Researcher: The target is a DUF327 domain-containing protein from Clostridia.

Target sequence: MEIQRINSNTPVKRDKPSIGEKKSFAQSFSFAKEKKNDEQLKRMLDDIKKKGNRLAITKCYADVKSYKNMIKEYLESVLSYMYDVKKDISFWQTQYFITVDVIDNKLEELTQALLENQGENIDIASTIDEISGLIVDIYK

Starting binder sequence: NELKKELEEFKRDLYSIIDDFIKGDLKSAYKKIKKLAKKQGIPFPPVKSPSKRKRYIRRMFIKLLKKYEKLKESL

In silico complex, binder last:
């Protein structure tokens, strides 16, 4: 078992993939700039709901940043997907941007409340539920 | 006929902005939305804070979309 790599029939790192565990997997996603399909969007939505449930329990600022980033990526992916499906300017696009503005305001409320340690001034769990409902409604 | 031509041009400008927004090219989206707002007679006050530019663009886009819908109804 040498590590000499001499017989590098390229065994490939697939046994080591394991390696991707640190950041490689996330980097892979960031390089893959693929359009999402319906199944991928539903999976992203499930991941957002799980992160929201965690944030409602932990009430920590670090979880807010991850939650916001996941929501941003989802909303941009939904816009791209629906834009390809609906080529005409329509009522949906207006409602999309209005809804995104509401979501953005609620995310700012969460951020400020947790930065100021005033999570007791807002109902964090209720706000997260409202965001989840808006996100579900935007892609129906 | 001329109103229909203007409406099609407005639609094309809106799609061009949406394309930039999807690609994440906010600088180009900002320039295009500023030009379209001026063309449509909608006030476009300057935004000094870069961190608020994306939100400002989104709200201006809502105004432009609502104007487009009103013009379409006038046909």
């Amino acid at each position: 078992m040498e590590i000499q790599r001499i017989n590098s029939n390229t065994p490939v790192k697939r046994d080591k993939p394991s390696i991707g565990e640190k950041k490689s997997f996330a980097q892979s996603f960031s390089f893959a700039k693929e359009k999402k399909n319906d199944e991928q969007l539903k999976r992203m939505l499930d991941d957002i709901k799980k992160k929201g449930n965690r944030l409602a329990i932990t009430k920590c600022y670090a979880d807010v940043k991850s939650y916001k980033n996941m929501i941003k990526e989802y909303l941009e992916s939904v816009l791209s997907y629906m834009y390809d499906v609906k080529k005409d300017i329509s009522f949906w696009q207006t409602q999309y941007f209005i809804t995104v503005d509401v979501i953005d305001n609620k995310l700012e409320e969460l951020t400020q409340a947790l930065l100021e340690n005033q999570g007791e001034n807002i109902d964090i769990a209720s706000t997260i539920d409202e965001i989840s409902g808006l996100i579900v409604d935007i892609y129906k | 006929n001329e109103l229909k031509k203007e409406l099609e041009e407005f639609k094309r400008d809106l799609y061009s902005i949406i394309d930039d927004f999807i690609k994440g090219d906010l600088k180009s989206a900002y320039k295009k939305i500023k030009k379209l707002a001026k063309k449509q007679g909608i006030p476009f006050p300057p935004v000094k804070s870069p961190s608020k530019r994306k939100r400002y663009i989104r709200r201006m886009f809502i105004k432009l979309l609502k104007k487009y819908e009103k013009l379409k109804e006038s046909l």

Modeller: Every structure and binding effect here is computed rather than measured.

Researcher: State whether Y15F, in the binder's first helix, is favourable or unfavourable for binding.

Modeller: Unfavourable, by prediction. The mutation removes tyrosine's hydroxyl, but neither version can be placed reliably on the target, so contacts cannot explain the drop.

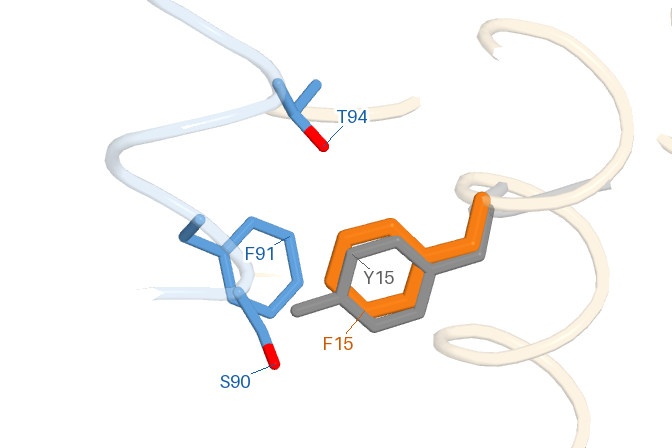
Y15F near target S90, F91 and T94, with the old binder overlaid on the new pose, the old side chain gray, the new one orange and target residues blue. Only one of the repeated predictions is pictured each time, with dashes for its possible hydrogen bonds; a bond that most other predictions lack is treated as absent in the text.

Researcher: Does K72Y, in the third helix, make the binder less effective?

Modeller: Yes, it is predicted to bind less well. An aromatic ring replaces a positive charge, but the binding position remains uncertain, and so does the cause. The starting design stays.

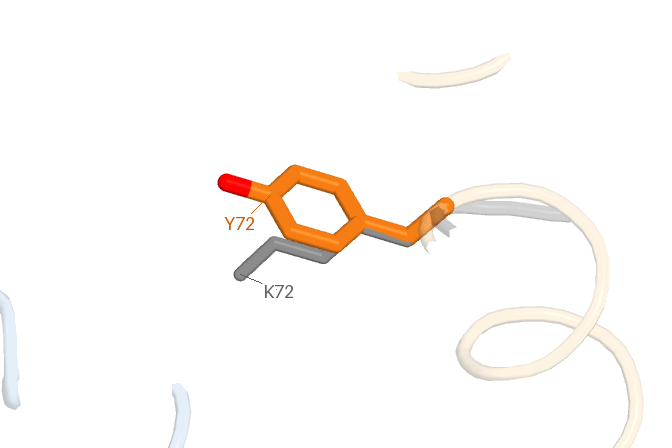
K72Y, with the old binder overlaid on the new pose and no target residue close enough to draw.

Researcher: Is the I18M variant a stronger or weaker binder than the starting design?

Modeller: Stronger, as modelled, and it becomes the best design so far. The binder now has a well-defined position, with M18 in its first helix resting against target L79, Y83 and F97. Methionine is longer and more flexible than isoleucine, which may help it settle into this hydrophobic patch.

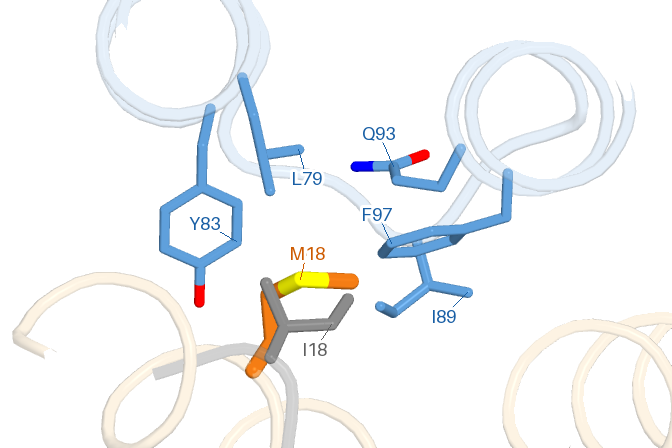
I18M with target L79, Y83, I89, Q93 and F97.

Researcher: Verdict on adding K11R, also in the first helix?

Modeller: Highly detrimental to predicted binding. Binder K11 forms a salt bridge with target D88, whereas the arginine variant has no dependable placement. The charge is unchanged, so arginine's broader tip may be the difficulty.

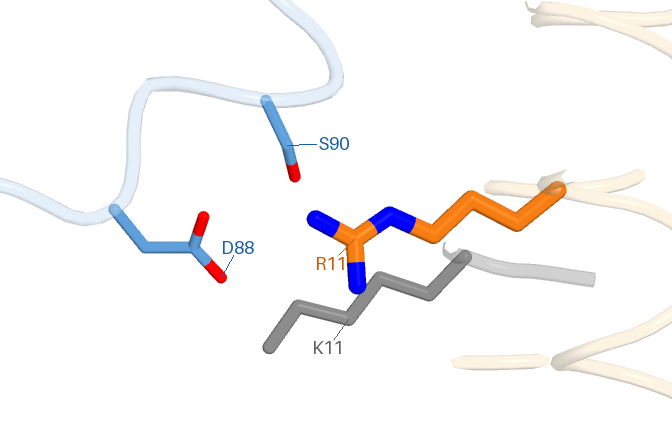
K11R with target D88 and S90.

Researcher: Tell me what R59E, in the third helix, does to affinity.

Modeller: It sharply lowers the computed affinity. Binder R59 lies against target D101, forms a salt bridge with it and hydrogen-bonds to target N105. With glutamate, no convincing complex emerges, probably because one negative charge would face another.

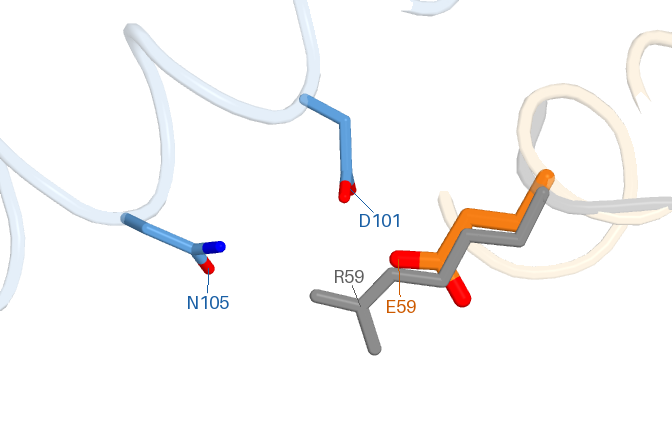
R59E overlaid on the earlier pose, with target D101 and N105.

Researcher: Can you tell me whether E69L damages the interface?

Modeller: Yes, binding is expected to suffer badly. E69, late in the binder's third helix, hydrogen-bonds to target T94. Leucine's side chain cannot do that, which may be why the binder's placement becomes uncertain.

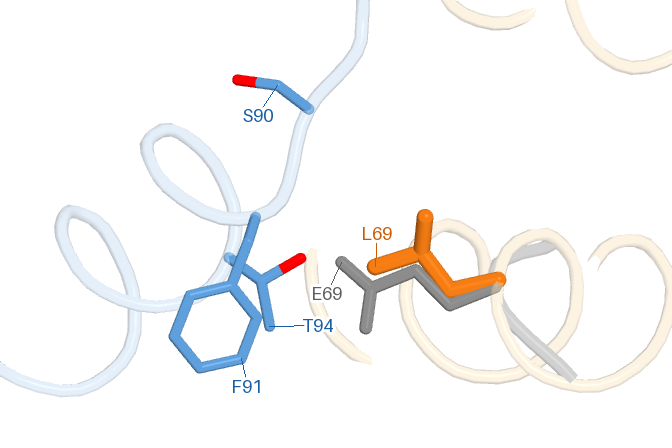
E69L overlaid on the earlier pose, with target S90, F91 and T94.

Researcher: Is Y15H favourable or unfavourable for binding?

Modeller: Strongly favourable in the predictions, so it joins I18M in the best design so far. Binder Y15 sits against target Y83, K87, D88 and I89, hydrogen-bonding to D88 and the backbone of K87 and I89. H15 still touches Y83, D88 and I89, but hydrogen-bonds to Y83 instead.

The binder shifts, its D19 gives up a hydrogen bond to target Y83, and its K54 moves away from the similarly charged target K72. A smaller polar ring may fit better where the target's helix meets its loop, and reduced repulsion may also help.

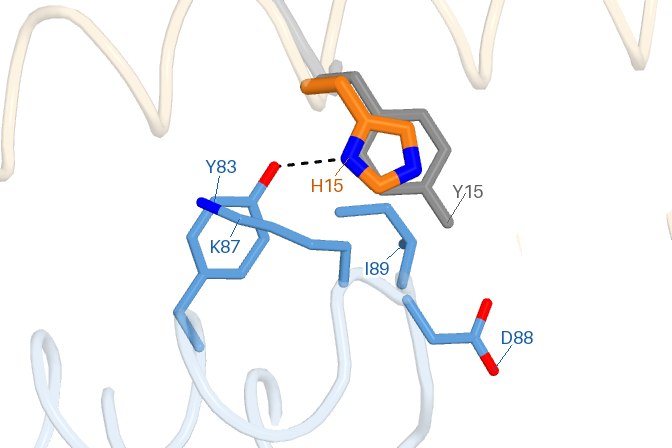
Y15H with target Y83, K87, D88 and I89.

Researcher: Does F61Y, in the third helix, render the binder less effective?

Modeller: Yes, far less effective, as modelled. Both rings contact target F97, and tyrosine adds a hydrogen bond to target Q93. However, the binder shifts: its M18 loses target Q93, its L65 loses target F97, and its K54 approaches target K72 again. The new bond seems not to repay the disturbed packing.

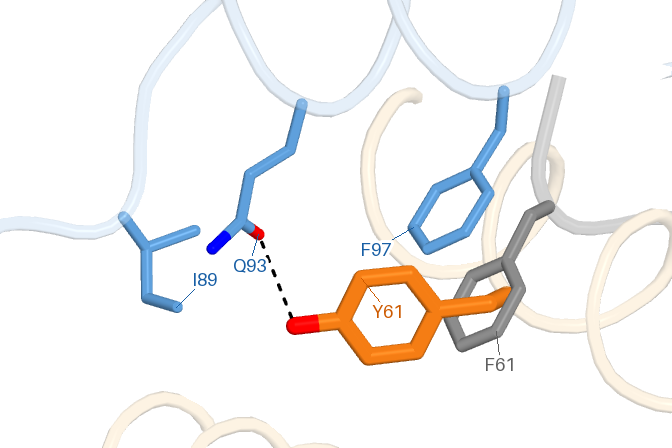
F61Y with target I89, Q93 and F97.

Researcher: Is the I22Y variant stronger or weaker than the best design so far?

Modeller: Much weaker, by prediction. I22, in the binder's first helix, nestles against target L79, S80 and Y83. Tyrosine leaves the complex without a reliable arrangement, plausibly because its ring is too large for that space.

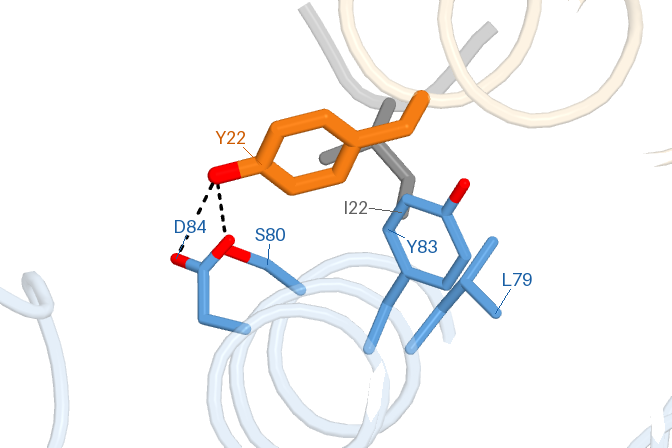
I22Y with target L79, S80, Y83 and D84.

Researcher: Verdict on L65M, in the third helix?

Modeller: Detrimental to modelled binding. Binder L65 touches target Q93, T94 and F97, while methionine meets the target's loop residues I89 and S90 in a shifted pose. Binder M18 gains contact with I89 as binder Y68 loses it, and binder D19 regains its hydrogen bond to target Y83. Branched leucine may be better at seating this helix near target F97.

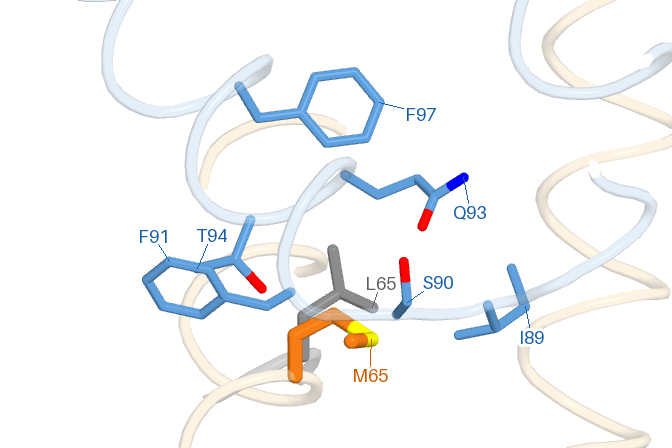
L65M with target I89, S90, F91, Q93, T94 and F97.

Researcher: What does I62W do to affinity?

Modeller: It greatly lowers the predicted affinity. I62, in the binder's third helix, rests on target F97 and I98, and with tryptophan the binding position is unresolved. Both residues are hydrophobic, so excess bulk is a likely cause.

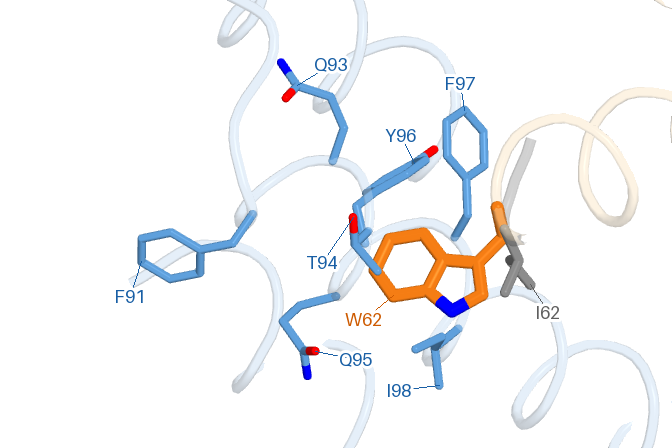
I62W overlaid on the earlier pose, with target residues including T94, F97 and I98.

Researcher: Would D19L, in the first helix, damage the interface?

Modeller: Yes, binding is expected to suffer severely. Binder D19 only grazes target Y83 and K87, whereas L19 contacts target E76 and L79 in a different binding arrangement. A hydrophobic side chain at this edge may encourage a poorer way of docking.

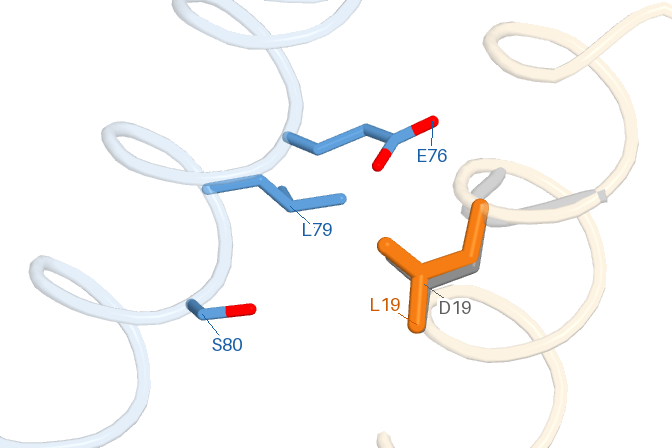
D19L with target E76, L79 and S80, the old binder overlaid on the new pose.

Researcher: State whether L7F is favourable or unfavourable.

Modeller: Favourable for computed binding, and it is carried forward with Y15H and I18M. Neither side chain at this first-helix position keeps a consistent contact with the target. The pose shifts and binder K11 loses its salt bridge to target D88, so that bridge appears dispensable. The contacts do not explain the gain, which may be indirect.

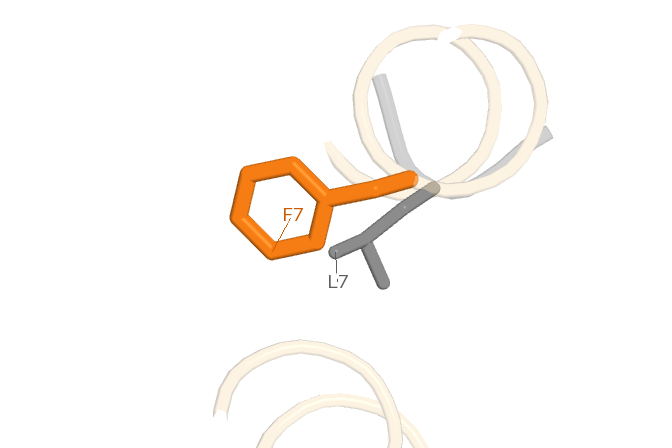
L7F, with no target residue close enough to draw.

Researcher: With F7 in place, does F61Y make the binder less effective?

Modeller: Yes, predicted binding is again far poorer. Tyrosine keeps the contact with target F97 and both touches and hydrogen-bonds to target Q93. Meanwhile, binder L65 loses target F97 and binder K66 loses target T94. The L65 loss occurs in both F61Y variants, suggesting that the hydroxyl disrupts neighbouring packing.

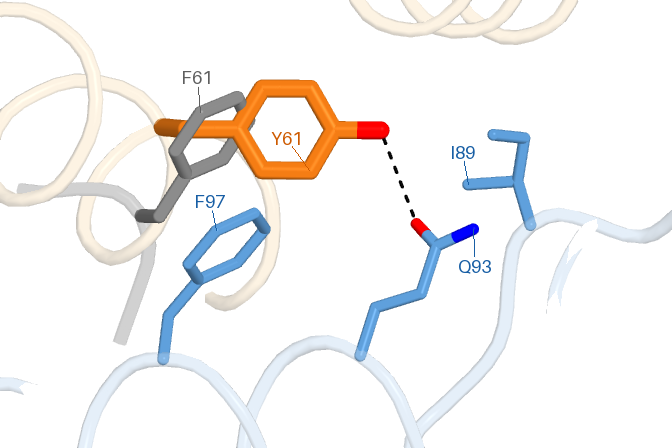
F61Y beside target I89, Q93 and F97.

Researcher: Is the P45K variant stronger or weaker than the best design so far?

Modeller: Neither; it is predicted to be about on par and is not kept. In this binder loop, neither proline nor lysine engages the target steadily. Binder F21 loses contact with target L79, and binder K54 its salt bridge with target E76, at little apparent cost.

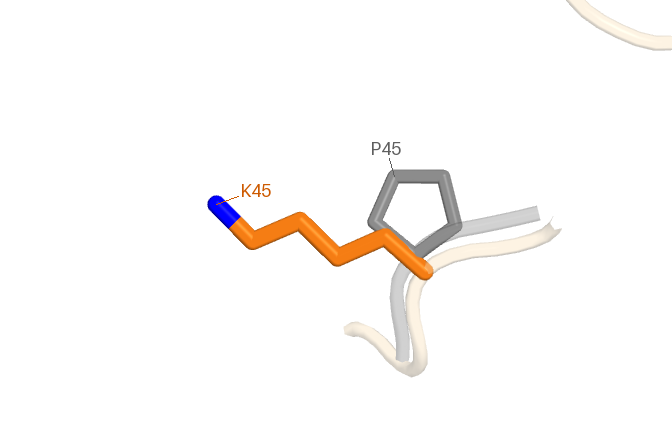
P45K, with the old binder overlaid on the new pose and no target residue near enough to show.

Researcher: Verdict on R58K, in the third helix?

Modeller: Very detrimental, according to the predictions. Binder R58 lies along target F97 and V100 while forming a salt bridge with target D104. Lysine preserves the charge, yet the variant cannot be placed with confidence. Arginine's reach and flat guanidinium group may be needed to do both jobs.

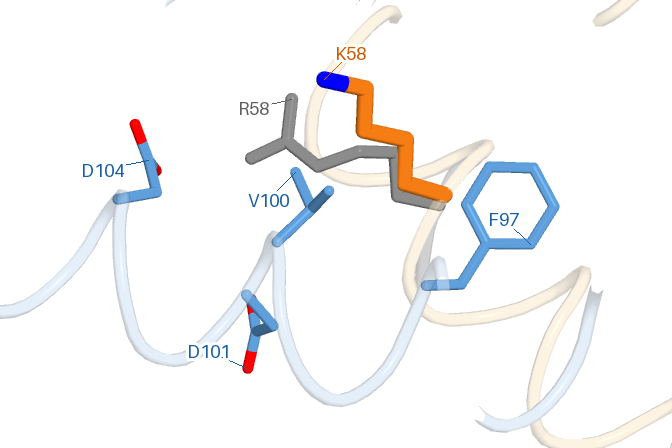
R58K overlaid on the earlier pose, with target F97, V100, D101 and D104.

Researcher: Tell me what K4R does to affinity.

Modeller: It leaves the computed affinity about unchanged, so K4 stays. Neither residue makes lasting target contact from this spot early in the binder's first helix, which fits a neutral result.

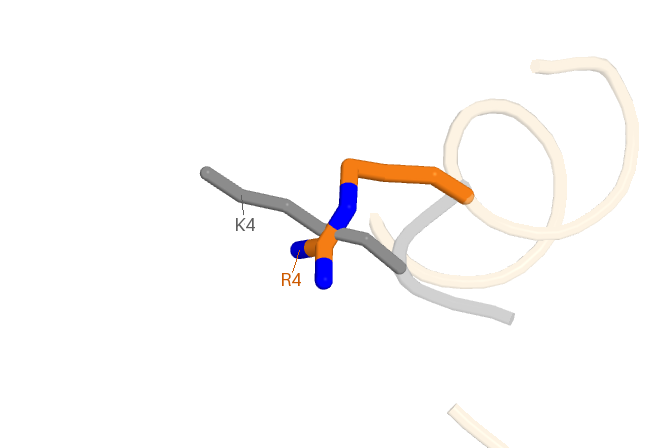
K4R, with no target residue close enough to draw.

Researcher: Can you tell me whether A37S, in the second helix, damages the interface?

Modeller: No, binding is expected to hold, though the mutation is not kept. Neither alanine nor serine has a persistent target contact. Binder F21 loses target L79 and binder L65 loses target F97, so that second loss alone probably cannot explain the F61Y results.

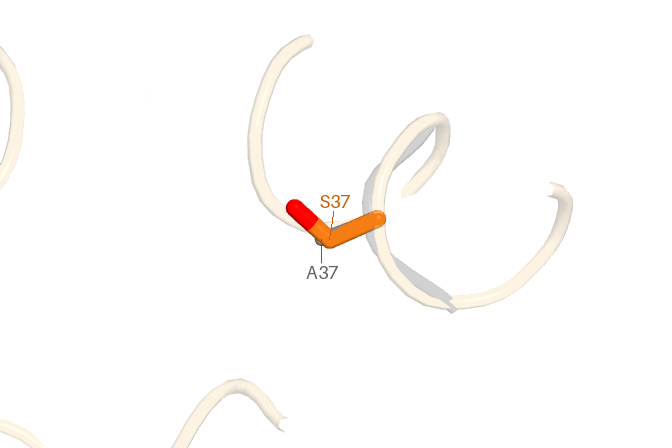
A37S, with the old binder overlaid on the new pose and no target residue within drawing range.

Researcher: Is M18F favourable or unfavourable for binding?

Modeller: Unfavourable, as modelled. Binder M18 contacts target L79, Y83, Q93 and F97. Phenylalanine keeps the last three but trades L79 for I89. Since methionine also outperforms isoleucine, a flexible, unbranched chain may suit this patch better than a rigid or branched one.

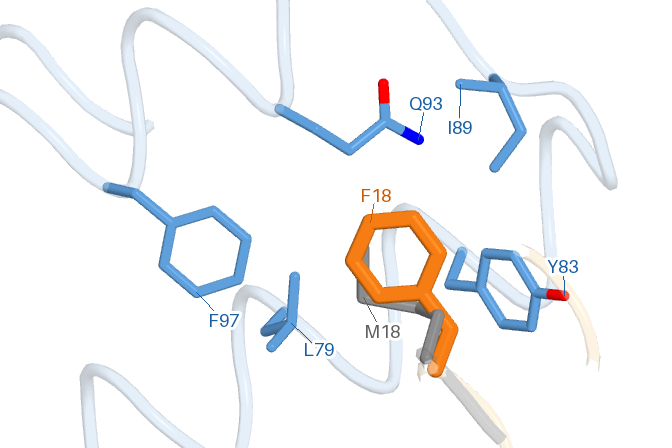
M18F with target L79, Y83, I89, Q93 and F97.

Researcher: Which design is best overall?

Modeller: The one carrying L7F, Y15H and I18M. It is predicted to bind far better than the start, with a confidently modelled interface.

Final sequence: NELKKEFEEFKRDLHSIMDDFIKGDLKSAYKKIKKLAKKQGIPFPPVKSPSKRKRYIRRMFIKLLKKYEKLKESL

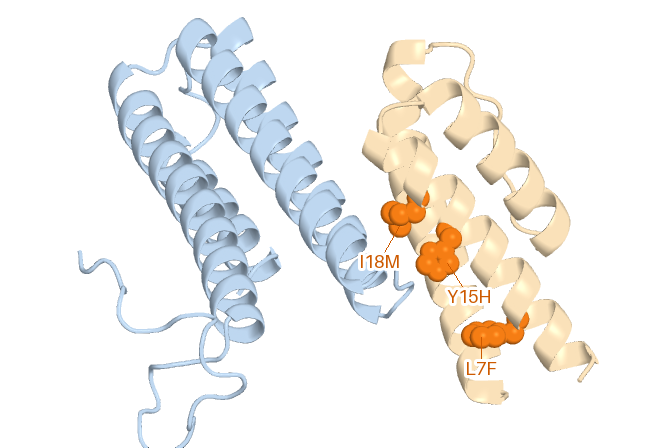
The whole final complex, with the target pale blue, the binder pale orange and the side chains changed by L7F, Y15H and I18M as orange spheres.

Researcher: What does this target want from a binder?

Modeller: The predictions favour a closely fitted hydrophobic face on the binder's first and third helices. Binder M18, F21 and I22 cover the patch formed by target L79, Y83 and F97. Binder F61, I62 and L65 also gather around F97, while binder L14 and Y68 meet target I89. Shape appears to matter: flexible methionine is preferred at 18, isoleucine at 22 and 62, phenylalanine at 61 and leucine at 65.

Around that face, they favour a compact polar ring at binder position 15, where histidine hydrogen-bonds to target Y83, and complementary charges. Binder R55 and R58 pair with target D104, binder R59 with target D101, binder K54 with target E76, and binder D19 with target K87. Phenylalanine at binder position 7 helps without steady target contact.

They argue against large aromatics at binder positions 22 and 62, a hydroxyl on F61, leucine in place of D19 or E69, and a negative charge at 59. Even the charge-preserving K11R and R58K are predicted to be very costly, while the mutations at 4, 37 and 45, away from the interface, make little difference.